The binder covers a patch of strands and loops on a DUF2158 domain-containing protein from Sphingomonadaceae, where exposed hydrophobic side chains are bordered by acidic ones.

Target sequence: MAQVEVFDEEDAREPLFVGEFGFLPRAGESLSIEVDGAFSYYRVTEVWFRHDEESDAFQPCLRVELED

Starting minibinder, 87 residues: NVRLRIPVSEEQPNRFSVRFILKVFKRRAAREGIELSDEDVEEMVDVADRLIARAGEEAIVSRLELAGSRIVIVVQGDTLTVYVEEQ

A model of the two together, with the target as the first chain:
């Protein structure tokens, strides 16, 4: 499982959330996220990897937009 | 009617940010006819962050008047609750 940082379309410095993913989705695919007993749906608009100089690893990142 | 109660502990495998939680709140409030602006959400984020920074075993509460409604933000321990207060 990989920790993936998920961002919205705004110019945010921090992710909306960090989640564990079995596989990275592709742009155009959807996420169904349960929050306090109800689902919210998001479409993946961008997938990229950010180099983390401290760990020398590539952090997987997603950008999403609300689909409701 | 409109209420969210979310753990904010850093030790959870899926770590929802305060901003994400409050964006979800905005969406659910809209379904009930309460139209919060993006600026309203940012104000709620600022308030929630300040409450989380002070959080302990006792509940800390802040009330906001937004979009003609009274919004209540409560932090106690590692739990954030946000809801529309009936008047």
């Amino acid at each position: 499982m990989a920790q993936v940082e998920v961002f919205d379309e705004e110019d945010a410095r921090e992710p909306l959330f960090v989640g564990e993913f079995g596989f990275l989705p592709r742009a155009g695919e959807s996420l169904s996220i349960e929050v306090d007993g109800a689902f919210s749906y998001y479409r993946v608009t961008e997938v990229w990897f950010r180099h983390d100089e401290e760990s020398d690893a590539f952090q997987p990142c997603l950008r999403v937009e609300l689909e409701d | 009617n409109v209420r969210l109660r979310i753990p904010v502990s850093e030790e959870q495998p899926n770590r929802f940010s305060v901003r994400f939680i409050l964006k979800v709140f905005k969406r659910r409030a809209a379904r009930e006819g309460i139209e919060l602006s993006d600026e309203d959400v940012e104000e709620m984020v600022d308030v929630a962050d300040r409450l989380i920074a002070r959080a302990g075993e006792e509940a800390i509460v802040s009330r906001l008047e937004l979009a003609g409604s009274r919004i209540v933000i409560v932090v106690q321990g590692d739990t954030l609750t946000v809801y529309v207060e009936e008047q």

Target Leu16, Phe17, Ile33, Val35 and Tyr42 form the hydrophobic patch, while nearby loops carry Asp8, Glu10, Glu14, Asp36 and Asp68. Every mutation below is in the binder. All structures and outcomes reflect a model's predictions, not laboratory measurements.

## Mutant 1

Phe16 to Asn replaces a loop residue resting against target Phe17, Ile33 and Val35, and Lys23 to Arg changes the salt-bridge partner of target Asp8. The pair is predicted to destabilize the complex. No reliable binding arrangement emerges, perhaps because a small polar amide covers hydrophobic surface poorly, though Arg23 may contribute.

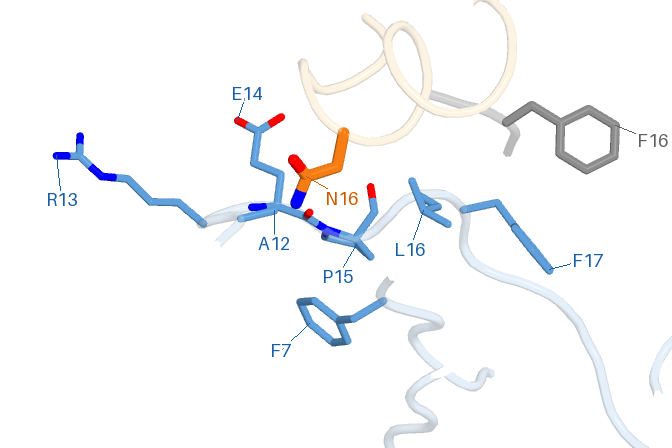
Phe16 to Asn, overlaid on the earlier pose, with the old side chain gray, the new one orange and target residues, including Leu16 and Phe17, blue. Throughout, dashed lines are the polar contacts of just the one model drawn; the description keeps to bonds found in a majority of the models.

## Mutant 2

Phe16 to Met revisits that hydrophobic contact, alongside Arg27 to His next to target Leu66. Computed binding hardly changes, so the starting design stays. Met16 touches only target Val35, while His27 keeps target Leu66 and hydrogen-bonds to Asp68. Lost and gained contacts may roughly cancel.

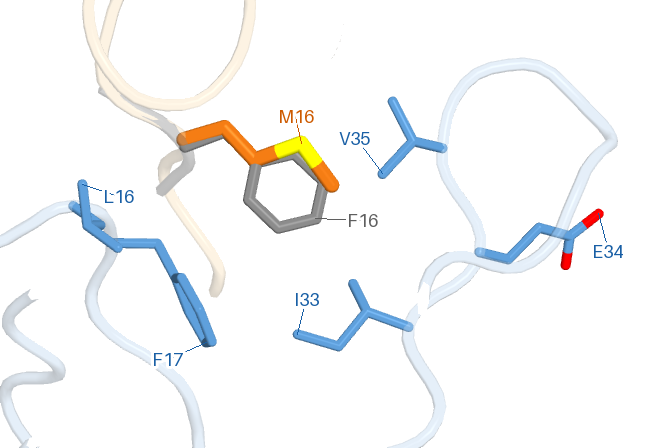
Phe16 to Met near target Phe17, Ile33 and Val35.

## Mutant 3

Leu4 to Arg alters a contact with target Asp36. Arg15 to Ile and Ser17 to Leu change residues that pair backbone to backbone with target Val18 and Leu16, respectively. This mutant is expected to be a weaker binder. Its placement is uncertain; the new side chains may disturb the loop shape that backbone pairing requires.

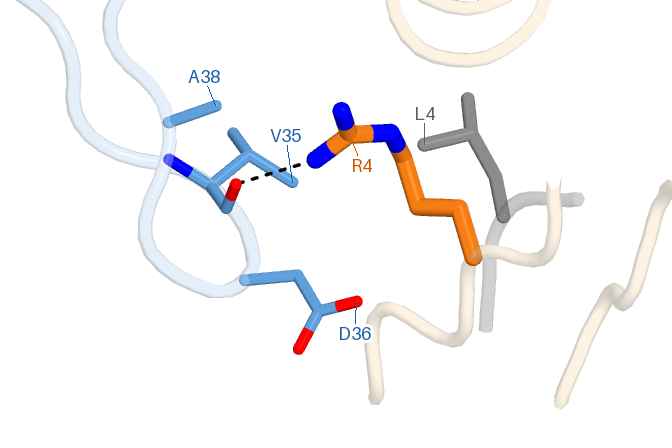
Leu4 to Arg beside target Val35, Asp36 and Ala38.

## Mutant 4

Pro13 to Phe changes a residue skimming the target around Gly19, Val24 to Ile enlarges one touching target Val35, and Asp49 to Ala trims one with no lasting contact. Computed binding goes down. There is no dependable pose to inspect, but a looser loop or crowding at position 24 is plausible.

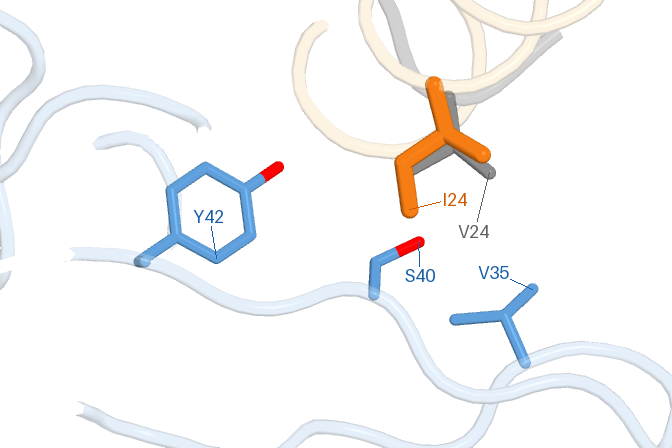
Val24 to Ile near target Val35, Ser40 and Tyr42.

## Mutant 5

The mutations are Ile6 to Met, against target Val35 and Asp36; Arg19 to Lys, without a regular partner; and Arg27 to Tyr, against target Leu66. Predicted binding stays about level, and none is kept. Met6 preserves the old contacts, Lys19 forms a salt bridge with target Asp8, and Tyr27 lies against target Leu66 and Asp68. Extra contacts need not improve a design.

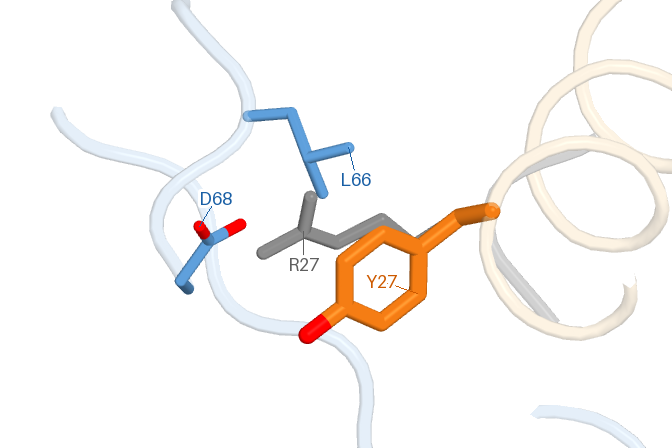
Arg27 to Tyr beside target Leu66 and Asp68.

## Mutant 6

Asn14 to Ile replaces a residue that touches target Gly19 and hydrogen-bonds to the Glu20 backbone. Phe16 to Met again removes the ring from target Phe17, Ile33 and Val35. The mutant is predicted to bind more tightly and becomes the best design so far.

Ile14 now lies against target Phe17 and Ile33, Met16 covers target Ile33 and Val35, and binder Ser17 gains a hydrogen bond to the backbone of target Pro15. Two nonpolar side chains may bury this patch better than one ring, though neither mutation is tested alone.

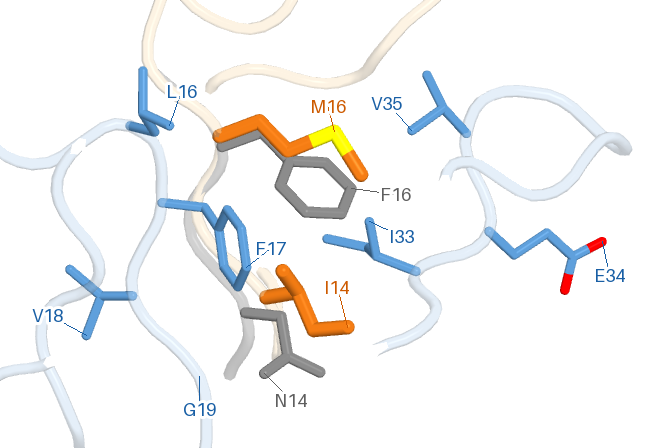
Phe16 to Met and Asn14 to Ile near target Phe17, Ile33 and Val35.

## Mutant 7

Arg15 to Asp reverses a charge beside target Val18, Phe20 to Leu shrinks a residue spanning the whole hydrophobic patch, and Arg27 to Pro replaces a partner of target Ser40 and Leu66. Computed binding goes down sharply, leaving no trustworthy pose. Leucine probably covers less of the patch, and proline may disrupt the first helix.

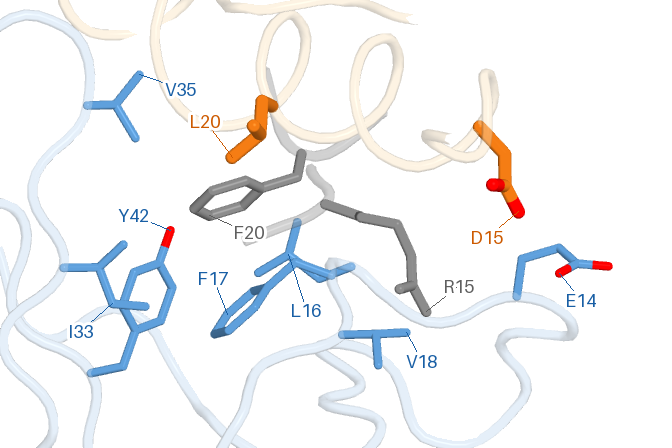
Phe20 to Leu and Arg15 to Asp near target Leu16, Val18 and Tyr42.

## Mutant 8

Met16 to Leu and Phe20 to Trp change two residues that share target Ile33 and Val35. Together they are predicted to destabilize the complex severely. The model cannot place the binder reliably. Both replacements are hydrophobic, which suggests that shape matters here as well as chemistry.

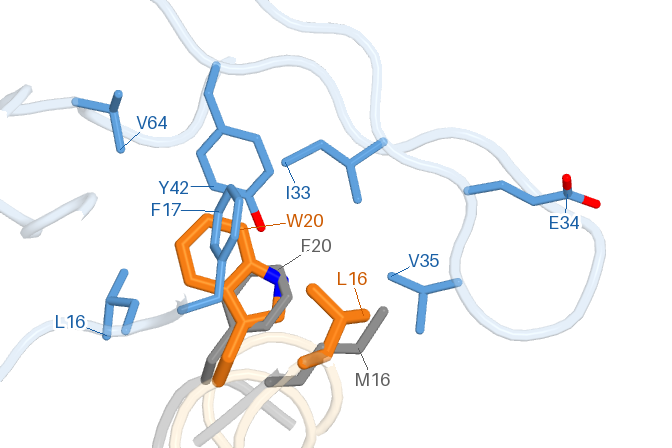
Phe20 to Trp and Met16 to Leu near target Phe17, Ile33 and Val35.

## Mutant 9

Leu4 to Arg, Ile14 to Glu and Lys23 to Arg alter the respective partners of target Asp36, the Phe17 and Ile33 pair, and Asp8. A much weaker binder is expected. Its contacts are unresolved, but burying glutamate's charge against nonpolar side chains would probably be costly.

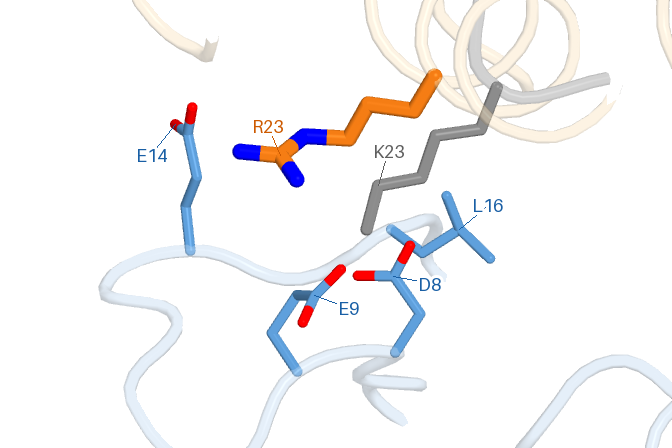
Lys23 to Arg near target Asp8, Glu14 and Leu16.

## Mutant 10

Val8 to Leu enlarges a residue with no consistent target contact, and Val24 to Leu enlarges one touching target Val35. The mutant is predicted to bind more weakly. Leu24 still reaches Val35, but binder Ile14 and Met16 both lose target Ile33, and binder Ser17 loses its bond to target Pro15. Added bulk at either site may nudge the binding loop out of place.

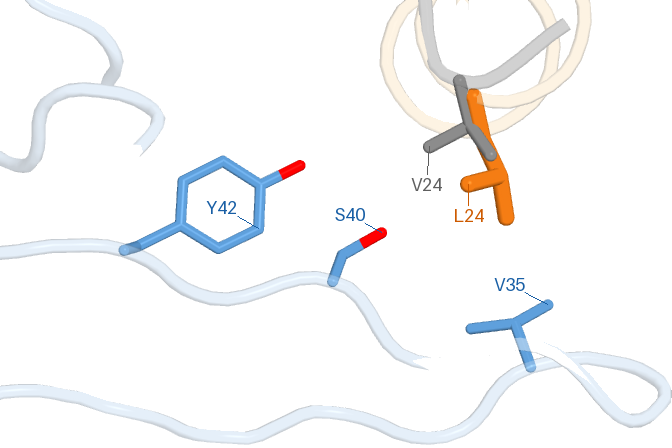
Val24 to Leu beside target Val35, Ser40 and Tyr42.

## Mutant 11

Ile6 to Arg changes a neighbor of target Asp36, while Met16 to Tyr changes one of target Ile33 and Val35. Computed binding drops steeply, and no clear pose remains. Tyrosine may fit poorly beside binder Ile14, or arginine may unsettle the binder's first strand.

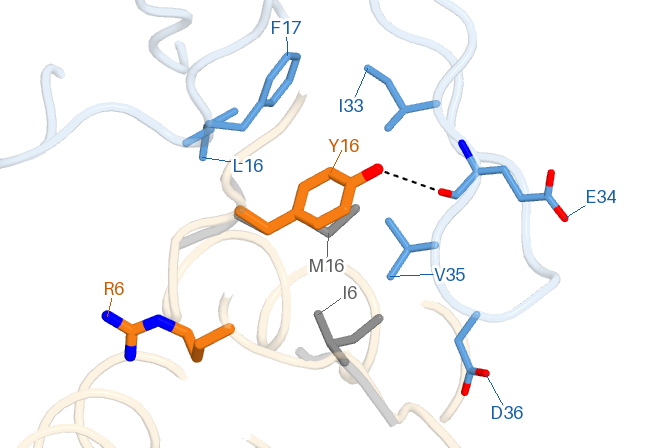
Met16 to Tyr and Ile6 to Arg near target Ile33, Val35 and Asp36.

## Mutant 12

Arg15 to Pro affects the residue paired with the backbone of target Val18, and Phe20 to Arg replaces the ring on the hydrophobic patch. The prediction is a greatly destabilized complex, with uncertain geometry. Either could be responsible: proline has no backbone NH to donate, and arginine brings charge to a nonpolar surface.

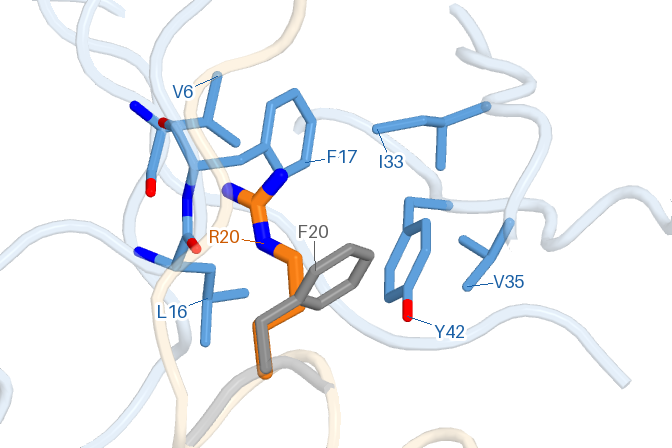
Phe20 to Arg, overlaid on the earlier pose, near target Phe17, Ile33 and Tyr42.

## Mutant 13

Leu4 to Tyr, beside target Asp36, accompanies Phe20 to Leu on the hydrophobic patch. This design is predicted to bind far more weakly and finds no convincing position. Its resemblance to mutant 7 casts suspicion on losing the ring at position 20.

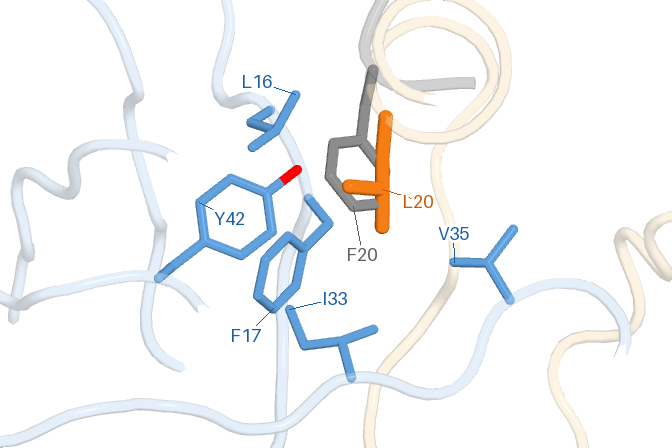
Phe20 to Leu among target Leu16, Phe17, Ile33, Val35 and Tyr42.

## Mutant 14

Arg27 to His shortens a residue that hydrogen-bonds to target Ser40 and touches Leu66. Asp49 to Arg reverses a charge on the second helix that has no steady partner. The pair is predicted to stabilize the complex, and both are carried forward.

His27 rests against target Leu66 and Asp68, hydrogen-bonding to the latter's backbone, and Arg49 forms a salt bridge with target Glu14. Binder Ser17 also reaches that glutamate, while binder Leu4 leaves target Asp36. Better charge matching with the acidic border is a plausible reason, though His27 may share the credit.

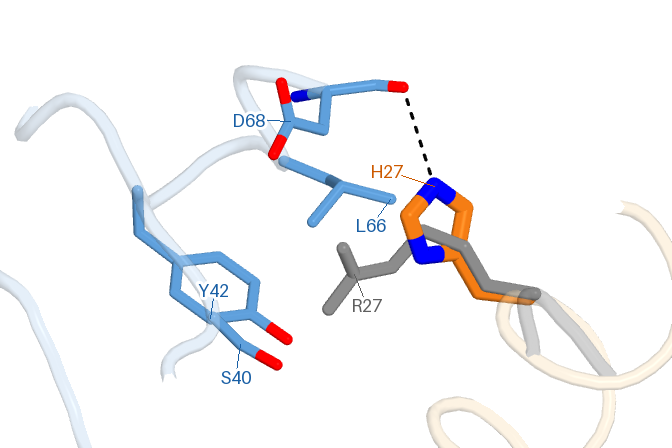
Arg27 to His near target Ser40, Leu66 and Asp68.

## Mutant 15

Val24 to Trp changes the contact with target Val35, and His27 to Leu those with target Leu66 and Asp68. Computed binding falls far below that of the best design so far. No pose is dependable, but crowding at position 24 would fit the earlier isoleucine and leucine results. Leu27 also cannot make a side-chain hydrogen bond.

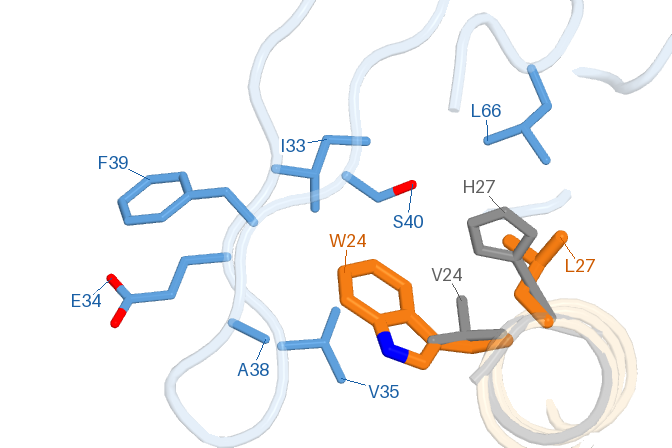
Val24 to Trp and His27 to Leu near target Val35, Ser40 and Leu66.

## Mutant 16

Arg15 to Ile, opposite target Val18, joins Phe20 to Leu on the hydrophobic patch. The result is expected to be a far weaker binder, with no settled placement. Leu20 has now fared badly in three combinations, suggesting that it cannot match phenylalanine's broad, flat surface.

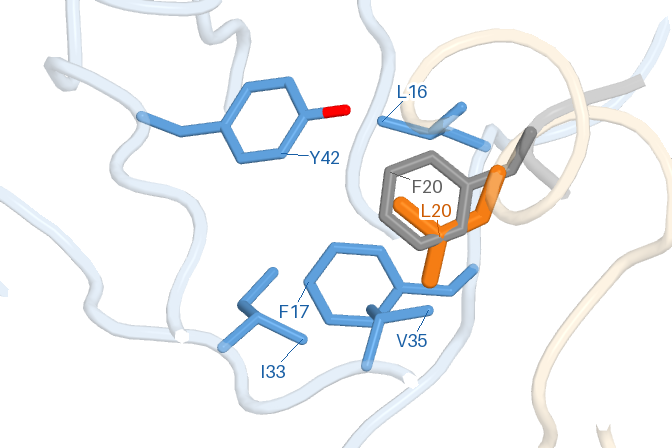
Phe20 to Leu near target Phe17, Ile33 and Val35.

## Mutant 17

Met16 to Trp enlarges a partner of target Ile33 and Val35. Arg28 to Val replaces a side chain that hydrogen-bonds to the backbone of target Val35 and Ala38. These mutations are predicted to destabilize the complex greatly. The new contacts are unclear, but tryptophan may be too bulky, and valine cannot supply arginine's hydrogen bonds.

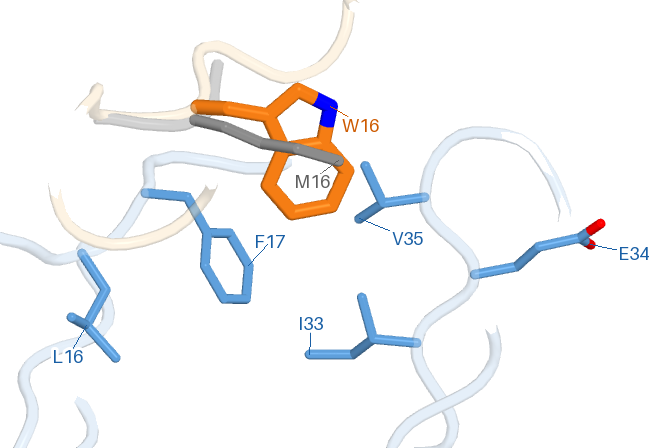
Met16 to Trp beside target Phe17, Ile33 and Val35.

## Mutant 18

Ile6 to Val trims a residue touching target Asp36, and Asp78 to Tyr changes a loop residue with no persistent target contact. Computed binding goes up, making this the best design so far. Val6 only grazes target Val35 and Asp36, and Tyr78 gains no partner, so the contacts do not explain the improvement.

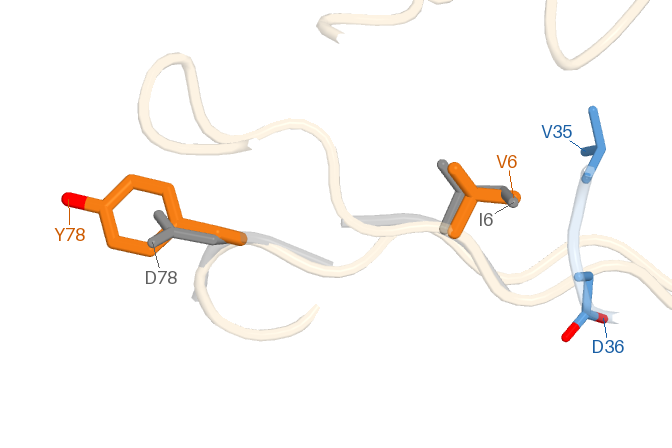
Ile6 to Val and Asp78 to Tyr, with target Val35 and Asp36.

## Mutant 19

Asp38 to Lys reverses a negative charge close to target Glu10. Glu42 to Asp and Glu43 to Arg change residues on the same helix that lack regular target contacts. The mutant is predicted to bind more tightly, and all three are kept. Lys38 merely brushes target Glu10, Asp42 and Arg43 gain no partners, and binder Lys23 now touches target Leu16. Relief of charge repulsion is a reasonable inference, though no mutation is isolated.

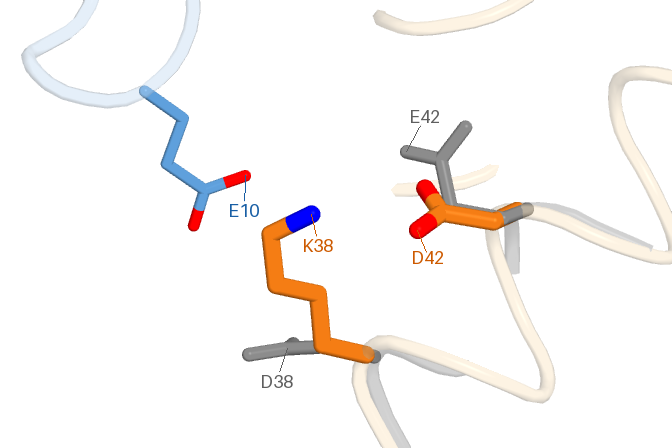
Asp38 to Lys and Glu42 to Asp, with target Glu10.

## What the target wants

Mutant 19 is the best design overall: NVRLRVPVSEEQPIRMSVRFILKVFKHRAAREGIELSKEDVDRMVDVARRLIARAGEEAIVSRLELAGSRIVIVVQGYTLTVYVEEQ

It differs from the start by Val6, Ile14, Met16, His27, Lys38, Asp42, Arg43, Arg49 and Tyr78. It is expected to be a much stronger binder, and its interface is modelled with confidence.

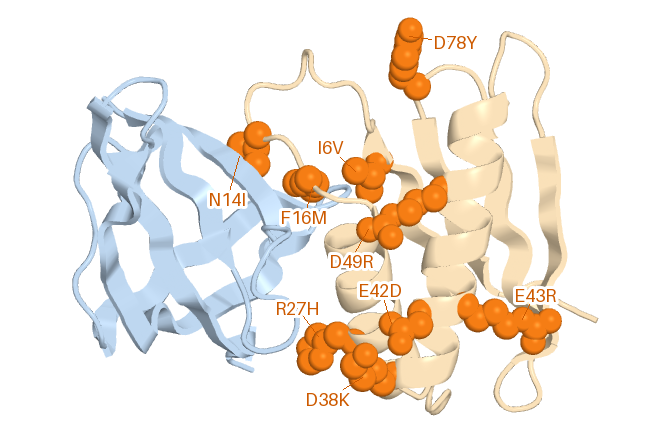
The final complex, with the target pale blue, the binder pale orange and side chains that differ from the start as orange spheres.

The predictions favor a closely fitted hydrophobic center: binder Phe20 across the patch, Ile14 and Met16 sharing target Ile33, and a small Val24 against target Val35. Around it, binder Arg15 and Ser17 pair with the target's backbone, Arg28 hydrogen-bonds to the backbone of target Val35 and Ala38, and His27 covers target Leu66. At the acidic border they favor positive charge, with binder Arg19, Lys23 and Arg49 forming salt bridges among target Asp8, Glu10 and Glu14.

Because mutations come in groups, individual warnings remain inferences. Still, the predictions argue against replacing binder Phe20, enlarging Val24, putting charge at position 14, pairing Ile14 with a large aromatic at 16, or introducing proline at 15 or 27.